Target, L-fuconolactonase: MMKIDAHQHFWRYDAAAYPWMSADMQVLKRDWLPDDLRPLLEVQRIDACIAVQARASEAETDFLLMLATQYPWIAGVVGWIDLRAGDIEHRLARWLEAPALAGFRHQIQDEADVAAFVGDARFRRGLRLLQRQQLTYDILVFAHQIEAIVPLCRDMDQHWLVLDHLGKPRVRARDHDEWRRAVTPLAAMPHVLCKVSGLVTEAMDAAGELHSDDLRQYLDTALELFGPSRLMFGSDWPVCLLATSYARTAALIESWSARLARAERDALWCGTAQRAYSIG

Starting design, a 63-residue minibinder: MTNEEFREKTAELTAQIRETSDAIKANEDNGLAGLNEGLEIKLAALYQQYQDVLHEAFPYPTI

Folding the sequences together gives this model.
């Protein structure tokens, strides 16, 4: 059965273009491109990926779509578009015919007032437009911001929304009860899917030890709340390299999911991402 | 930092950012934008404090 890495990034490194890469993120400060990822996917027997925007620029959308034309195993692109733009229909039209365009994302986690941002009428109009076009929107927030995006997710129910990285709980800080309460309303919405991704940096301590019991608790809760047909694997490569290798990142989820029935594993590793991003 | 401390700090900073932003807009709406320089400096400092709290809590943020 096909396996998909539903969440990873490519970039040509430029310090000005990626200001979020701090001094202690040195491993990320180089070009990370499809030829770097391809052998890692082959070793893990992963057949395709979804490439996700790493900066808030239309140039990022152009770049990722261009890569997808050169590397067919980049099965979908989650780009960036300013949903609040007055001419958003014109801007979106530039990419509607690109076969790999699957959706968009904004780094909502960087907004200090998330409730105001997602409550903006222009943002909401833009998101409705995306949903009418059958384009998926990824939601990137920290756990403390999840409550603020619940009304948006409830109202925008005409196409898939994807909560990235479980909503970024603080695994080492053991915020499980608070995170569970925040994410439960989203899990009750059948159009909200969730990426099991981005957790190794939260589960790995400074000594390089994996807090696997803590991580398992969050994974088991996500499985309970969303179910396997609403969860999808993502590596968050190359960002996961801040904590561990691609192989170990994938192995953590493979080991955790080994107890699931075959149909449930097929959903987690493929079927959910195929539905979310219209991949055949 | 504890989860309670994190929640309290981010809520406090978000409230101050909203209050400062609202004051800037009110001055603009009343033709008093000339009073905003100090508020804009304050807003930038609050945003930086908010980012510092996030970096402490998530030293390797995922995207």
């Amino acid at each position: 059965m096909m396996k998909i890495d539903a969440h990873q990034h490519f970039w040509r490194y430029d310090a000005a273009a990626y200001p979020w890469m701090s001094a202690d993120m040195q491993v990320l400060k180089r070009d990370w491109l499809p030829d770097d990822l391809r052998p890692l996917l082959e070793v893990q027997r992963i057949d395709a990926c979804i490439a996700v925007q790493a900066r808030a620029s239309e140039a990022e959308t152009d770049f990722l779509l261009m890569l997808a034309t050169q590397y067919p195993w980049i099965a979908g692109v989650v780009g960036w578009i300013d949903l609040r733009a007055g001419d958003i229909e014109h801007r979106l039209a530039r990419w509607l015919e690109a076969p790999a365009l699957a959706g968009f994302r904004h780094q909502i986690q960087d907004e200090a007032d998330v409730a105001a941002f997602v409550g903006d009428a222009r943002f909401r109009r833009g998101l409705r437009l995306l949903q009418r076009q059958q384009l998926t929107y990824d939601i990137l927030v920290f756990a403390h911001q999840i409550e603020a995006i619940v009304p948006l997710c409830r109202d925008m129910d005409q196409h898939w929304l994807v909560l990235d990285h479980l909503g970024k709980p603080r695994v080492r800080a053991r915020d499980h009860d608070e995170w569970r309460r925040a994410v439960t309303p989203l899990a009750a919405m059948p159009h909200v899917l969730c990426k099991v991704s981005g957790l190794v940096t939260e589960a790995m301590d400074a000594a390089g030890e994996l807090h696997s019991d803590d991580l398992r608790q969050y994974l088991d809760t996500a499985l309970e709340l969303f179910g396997p047909s609403r969860l999808m694997f993502g590596s968050d490569w190359p960002v996961c390299l801040l904590a561990t290798s691609y192989a170990r990142t994938a192995a953590l989820i493979e080991s955790w999911s080994a107890r699931l029935a075959r149909a449930e594993r097929d959903a987690l590793w493929c079927g959910t991402a195929q539905r979310a991003y219209s991949i055949g | 930092m504890t989860n309670e401390e994190f929640r309290e700090k981010t809520a406090e900073l978000t409230a101050q950012i909203r209050e400062t932003s609202d004051a800037i807009k009110a001055n603009e709406d009343n033709g008093l934008a000339g009073l905003n320089e100090g508020l804009e400096i304050k807003l930038a400092a609050l945003y930086q404090q908010y980012q510092d709290v996030l970096h402490e809590a998530f030293p390797y943020p995922t995207i």

In the starting model, the binder's two helices lay across a target surface that included Ala112, Asp113, Phe142, His144 and Arg170. Its C-terminal loop reached into a pocket lined by the target's His7, His9, Trp20, Arg105, His165 and Asp236. None of these binders was made or assayed; all structures and binding effects are predictions.

## Trial 1: position 55

Binder histidine 55, in the second helix, was mutated to threonine. The histidine had only grazed target Ser22 and Asp24. The prediction flagged little change in affinity, and the starting design was retained. Thr55 made no lasting target contact, suggesting that this peripheral side chain contributed little.

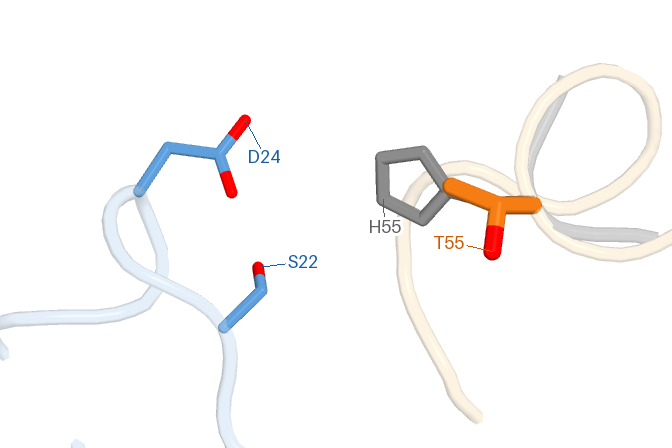
Histidine 55 to threonine near target Ser22 and Asp24, with the old side chain gray, the new one orange and target residues blue. Throughout, dashed lines are the polar contacts of just the one model drawn; only those that persist from model to model count as bonds in the text.

## Trial 2: position 3

Binder asparagine 3, early in the first helix, was mutated to glycine. It had hydrogen-bonded to target Arg170 and the Ala173 backbone and rested against Asp175. The variant showed much poorer predicted binding and was dropped. It could not be placed reliably on the target. Glycine removes the polar side chain and favors helices poorly, so both anchoring and local structure may have suffered.

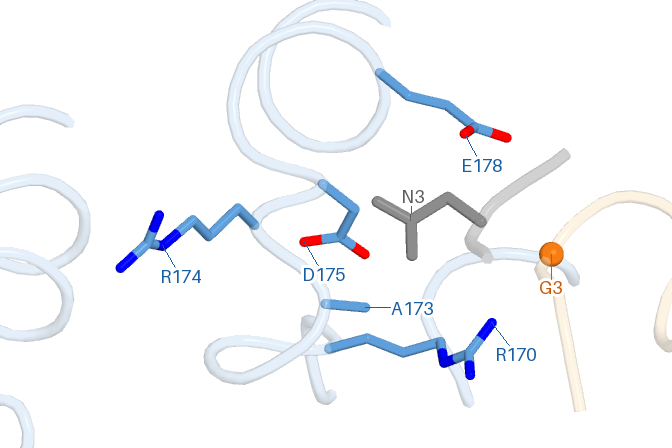
Asparagine 3 to glycine, with target Arg170, Ala173 and Asp175.

## Trial 3: position 62

Binder threonine 62, in the terminal loop, was mutated to serine. It had contacted target His165 and Gly198, hydrogen-bonding to Lys168 and, through its backbone, to both Gln109 and Lys168. With serine, modelled association improved, and the mutation was carried forward.

Ser62 kept the His165 and Gly198 contacts and the backbone bond to Lys168. The other bonds disappeared, as did one from binder Ile63 to target His9. These losses do not explain the gain, although an unbranched residue may fit the pocket more easily.

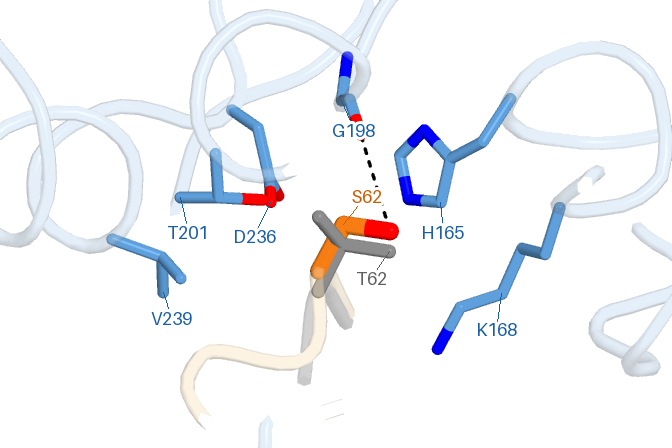
Threonine 62 to serine, with target His165, Lys168 and Gly198.

## Trial 4: positions 54 and 58

Binder leucine 54 was mutated to histidine and phenylalanine 58 to glutamate. Both had lain against target Phe142, Leu54 from the second helix and Phe58 from the loop, where it also met Arg170 and Glu202. The prediction flagged a large affinity loss, and the pair was discarded. No dependable bound arrangement emerged. Polar replacements may have stripped hydrophobic cover from Phe142, and glutamate could repel Glu202, but the effects were not separated.

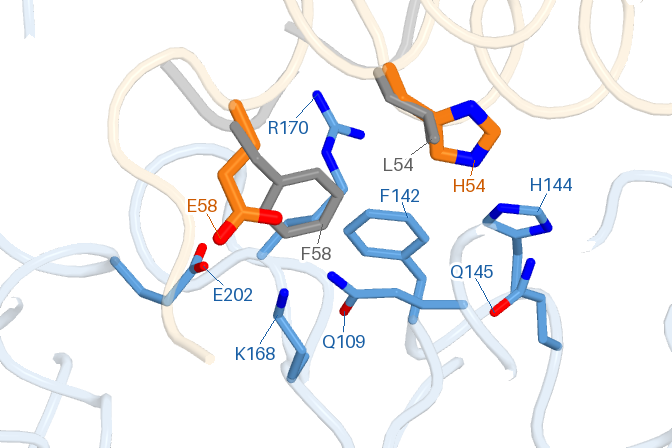
Leucine 54 to histidine and phenylalanine 58 to glutamate, with target Phe142, Arg170 and Glu202.

## Trial 5: positions 17 and 58

Binder isoleucine 17 was mutated to valine and phenylalanine 58 to histidine. Ile17, in the first helix, had touched target Ala112, while Phe58 had met Phe142, Arg170 and Glu202. The variant showed much better predicted binding and became the best design so far.

Both replacements preserved those contacts, and His58 added a hydrogen bond to Glu202. Binder Gln51 also bonded to the target's Asp110 backbone, and binder Pro59 reached target Arg172. A ring that donates hydrogen bonds plausibly suits this partly aromatic, partly charged patch, though neither mutation can be credited alone.

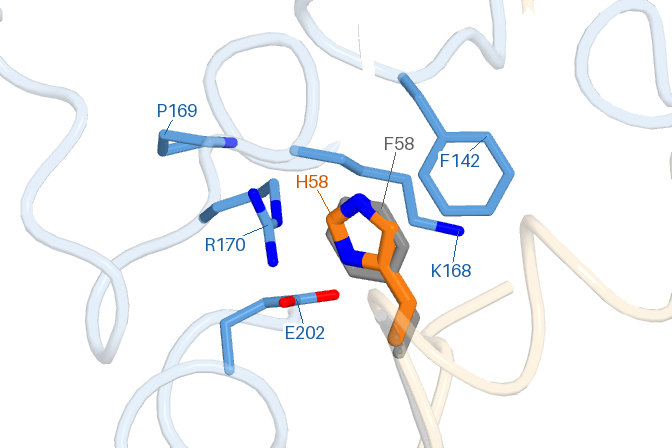
Phenylalanine 58 to histidine, with target Phe142, Arg170 and Glu202.

## Trial 6: positions 51 and 54

In the binder's second helix, glutamine 51 was mutated to histidine and leucine 54 to valine. Gln51 had hydrogen-bonded to the target's Asp110 backbone, and Leu54 had contacted Phe142. With these mutations, computed association improved, and both were kept. His51 and Val54 reproduced the earlier interactions, while binder Met1 lost its backbone bond to target Arg170. The contacts left the improvement unexplained.

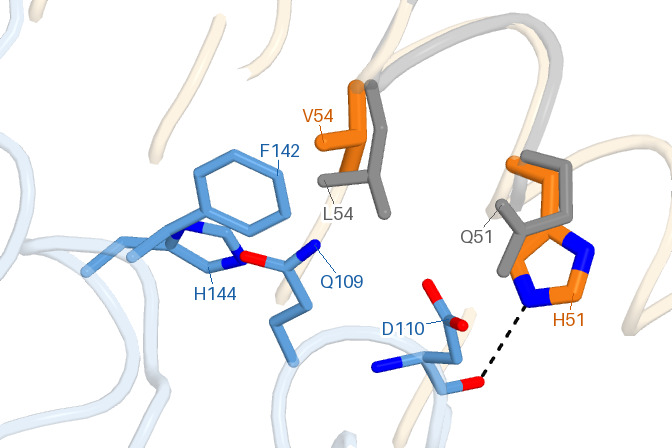
Glutamine 51 to histidine and leucine 54 to valine, with target Asp110 and Phe142.

## Trial 7: positions 14 and 57

Binder threonine 14 was mutated to tryptophan and alanine 57 to glutamate. Thr14, in the first helix, had hydrogen-bonded to the target's Ala112 backbone and touched Asp113; Ala57, in the second, had abutted Arg170. The prediction flagged a large drop in affinity, and neither was kept. The binder's placement became uncertain. Either larger side chain may have crowded a closely fitting surface.

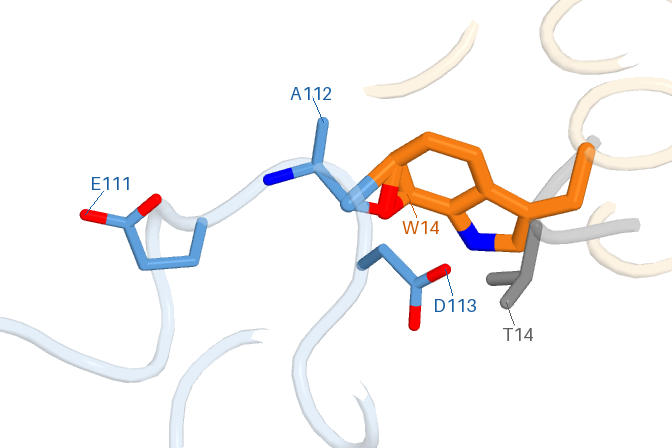
Threonine 14 to tryptophan, with target Glu111, Ala112 and Asp113.

## Trial 8: positions 18 and 63

Binder arginine 18 was mutated to tyrosine and isoleucine 63 to methionine. Arg18, in the first helix, had formed a salt bridge with target Asp113. The terminal Ile63 had nestled among target His9, Trp20, Ala54 and Val239, its backbone bonding to His7, Arg105, His165 and Asp236. The variant showed far poorer predicted binding and was set aside.

Tyr18 touched Asp113 without pairing charges, and binder Thr14 lost its contacts. Met63 stayed in the pocket, reaching Gln107 and exchanging the His165 bond for one to His9. Loss of the salt bridge was a plausible but unisolated cause.

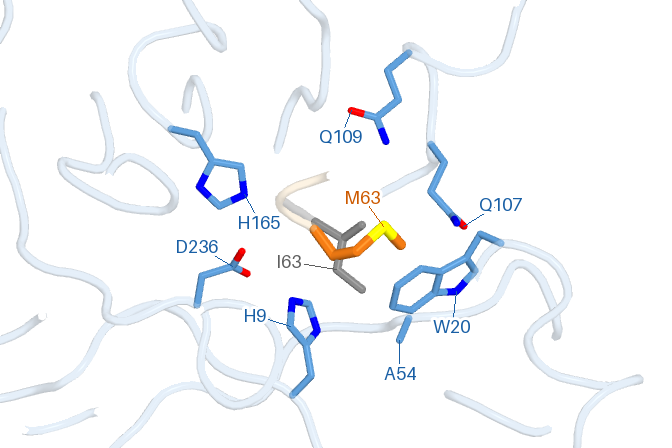
Isoleucine 63 to methionine, with target His9, Trp20 and Gln107.

## Trial 9: positions 50 and 63

Binder tyrosine 50 was mutated to serine and the pocket-filling isoleucine 63 to valine. From the second helix, Tyr50 had leaned on target Ala112 and hydrogen-bonded to His144 and Gln145. With this pair, modelled association deteriorated sharply, and both were dropped.

Val63 retained the pocket contacts, whereas Ser50 only brushed Ala112, and binder His51 lost its bond to target Asp110. Serine was probably too short to deliver its hydroxyl to His144 and Gln145, although a cost from Val63 could not be excluded.

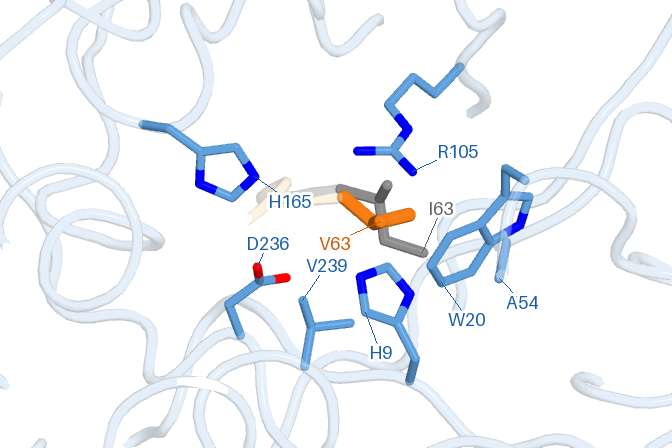
Isoleucine 63 to valine, with target Trp20, Ala54 and Val239.

## Trial 10: position 60

Binder tyrosine 60, in the loop, was mutated to phenylalanine. It had contacted target Thr201, Met204 and Leu242, with a backbone bond to Thr201. The prediction flagged essentially unchanged affinity, so tyrosine stayed. Phe60 kept everything except the Met204 contact, suggesting that the hydroxyl was dispensable.

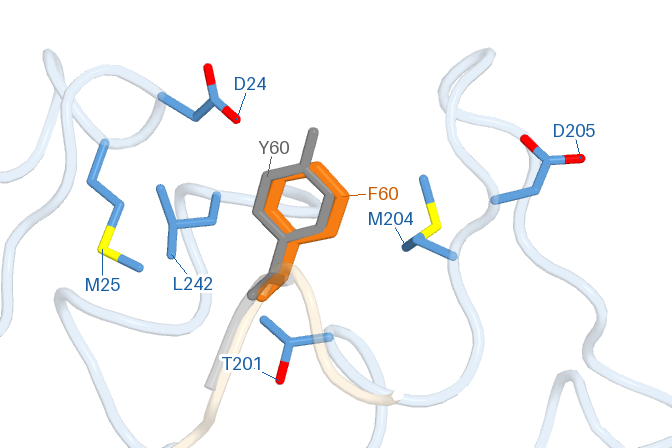
Tyrosine 60 to phenylalanine, with target Thr201, Met204 and Leu242.

## Trial 11: positions 6 and 63

Binder phenylalanine 6 was mutated to leucine and isoleucine 63 to methionine. Phe6, in the first helix, had touched target His144 and Arg170, while Ile63 occupied the pocket. The variant showed similar predicted binding and was not adopted.

Leu6 kept only Arg170, and Met63 added Gln107. The backbones of binder Met1 and Ala57 gained bonds to Arg170, perhaps compensating. Tolerance of methionine here pointed tentatively to position 18 as the difficulty in trial 8.

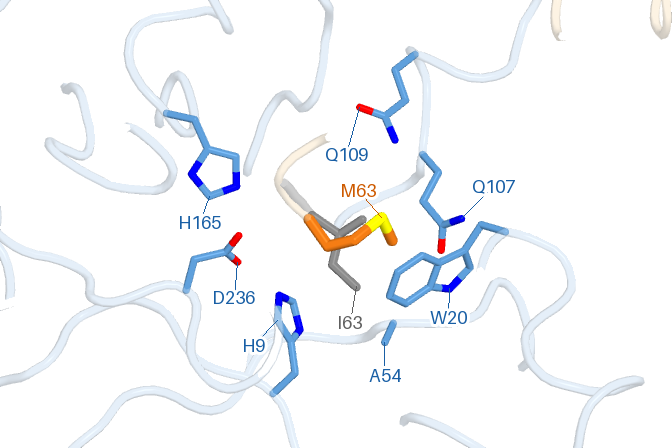
Isoleucine 63 to methionine, with target Trp20, Ala54 and Gln107.

## Trial 12: position 17

Binder valine 17, which had rested on target Ala112, was mutated to leucine. With leucine, computed association weakened greatly, and valine was retained. Leu17 scarcely reached Ala112, and binder Arg18, Tyr47 and His51 each lost an interaction, with target Asp113, Glu111 and Asp110 respectively. Since isoleucine and valine had both fitted, branching close to the backbone probably mattered more than size.

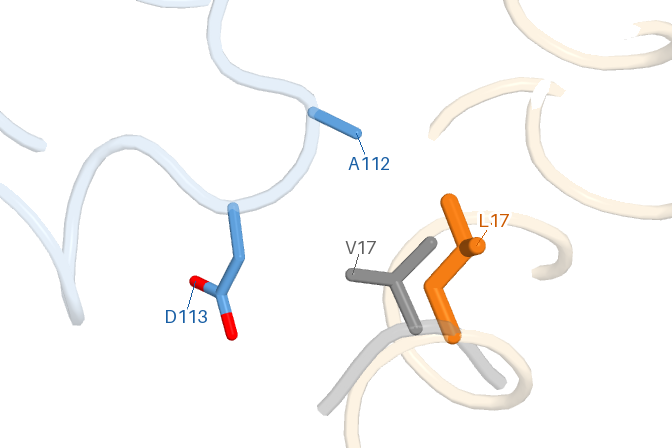
Valine 17 to leucine, with target Ala112 and Asp113.

## Trial 13: position 6

Binder phenylalanine 6, lying against target His144 and Arg170, was mutated to valine. The variant showed about the same predicted binding, and phenylalanine remained. Like leucine, valine gave up His144 while binder Met1 and Ala57 gained backbone bonds to Arg170. An aromatic ring thus appeared unnecessary here.

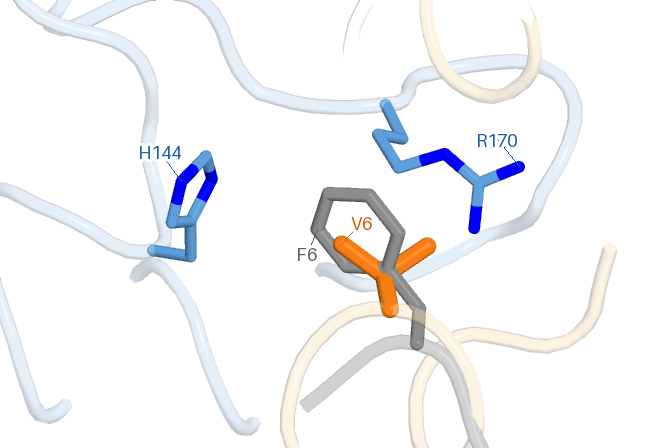
Phenylalanine 6 to valine, with target His144 and Arg170.

## Trial 14: positions 6 and 63

Binder phenylalanine 6 was mutated to isoleucine and isoleucine 63 to arginine. The old side chains had contacted the target's His144 and Arg170 and its Trp20 pocket, respectively. The prediction flagged a large affinity loss, and the pair was rejected.

Ile6 kept both partners. Arg63 formed a salt bridge with Asp110 but lost Ala54 and the His165 bond, while binder Arg7 lost its salt bridge to target Glu178. A long cation may sit poorly in a pocket containing Arg105, though Ile6 could also have shifted the first helix.

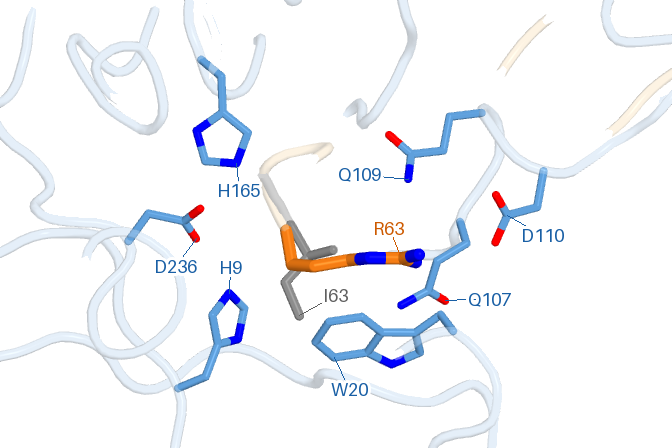
Isoleucine 63 to arginine, with target Trp20, Asp110 and His165.

## Trial 15: positions 50 and 58

Binder tyrosine 50 was mutated to valine and histidine 58 to tryptophan. Tyr50 had spanned target Ala112, His144 and Gln145, and His58 had engaged Phe142, Arg170 and Glu202. The variant showed much weaker predicted binding and was discarded.

Val50 touched only Ala112, whereas Trp58 kept the Glu202 bond and additionally reached His144 and Lys168. The missing tyrosine hydrogen bonds, crowding by tryptophan, or both may have outweighed the added contacts.

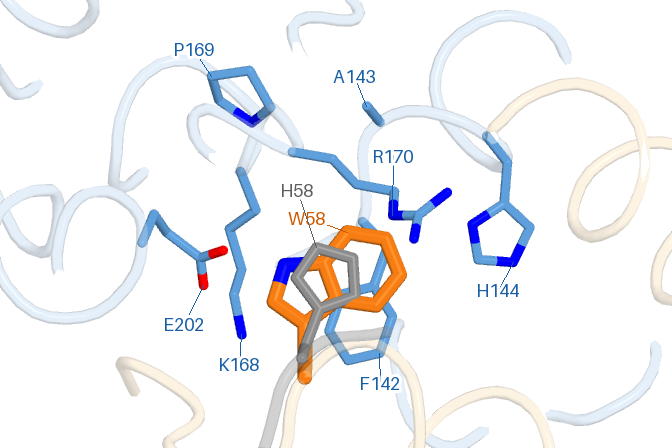
Histidine 58 to tryptophan, with target Phe142, His144, Lys168 and Glu202.

## Trial 16: positions 47 and 55

In the binder's second helix, tyrosine 47 was mutated to lysine and histidine 55 to lysine. Tyr47 had lain against target Glu111 and Ala112, while His55 had skimmed Ser22 and Met25. With both lysines, modelled association improved, giving a new best design so far.

Lys47 made only marginal contact with Ala112, and Lys55 with Ser22 and Met25, so direct contacts did not explain the gain. Longer-range attraction to acidic target residues such as Asp24, Asp110 and Glu111 was one possibility.

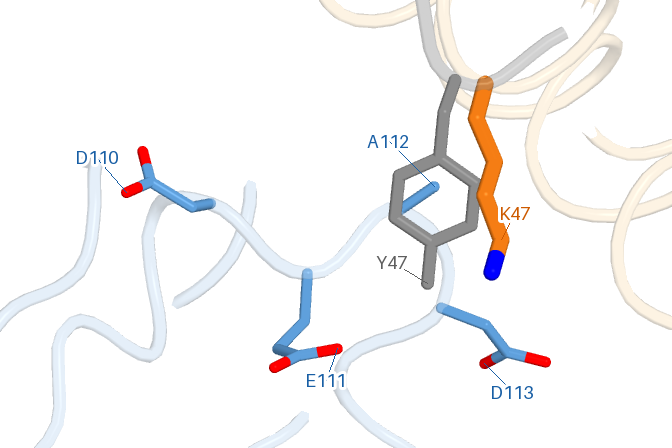
Tyrosine 47 to lysine, with target Asp110, Glu111, Ala112 and Asp113.

## Trial 17: position 63

Binder isoleucine 63, enclosed by target His9, Trp20, Ala54 and Val239, was mutated to leucine. The prediction flagged no appreciable affinity change, and isoleucine was kept. Leu63 preserved the backbone bonds, added one to His9 and traded Val239 for Gln107. The pocket apparently accepted several nonpolar shapes.

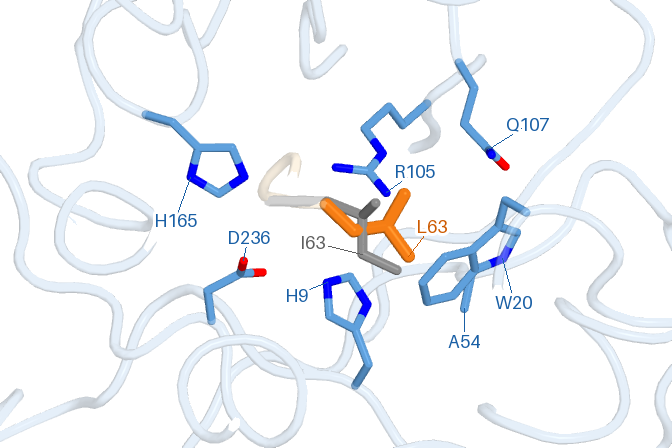
Isoleucine 63 to leucine, with target His9, Trp20, Ala54 and Gln107.

## Final design and target preferences

The best design overall came from trial 16: MTNEEFREKTAELTAQVRETSDAIKANEDNGLAGLNEGLEIKLAALKQQYHDVVKEAHPYPSI

It carried Val17, Lys47, His51, Val54, Lys55, His58 and Ser62, and was predicted to bind far better than the starting design, with a confidently modelled interface.

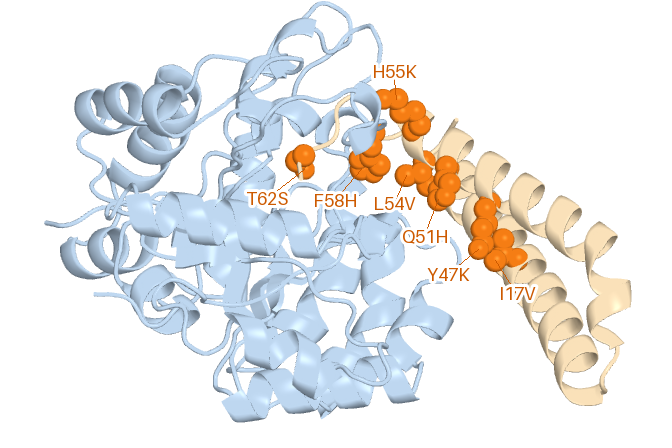
The final complex, with the target pale blue, the binder pale orange and side chains that differ from the start as orange spheres.

Along the binder's helices, the predictions favored Asn3 hydrogen-bonding to target Arg170 and a compact, beta-branched residue at position 17 against Ala112. Paired mutations less directly supported Thr14 beside target Ala112, Arg18 opposite Asp113, Tyr50 reaching His144 and Gln145, and an aliphatic residue at 54 on Phe142. Lysines at 47 and 55 were favored together, and position 6 accepted smaller hydrophobic residues.

In the binder's loop, the favored designs had histidine at 58 bonding to target Glu202, either tyrosine or phenylalanine at 60, serine at 62, and a nonpolar terminal residue whose backbone bonded within the pocket. The predictions argued against glycine at 3 and leucine at 17. From paired mutations only, they also cautioned against larger residues at 14 and 57, loss of charge at 18, short side chains at 50, histidine at 54, glutamate or tryptophan at 58, and arginine at 63.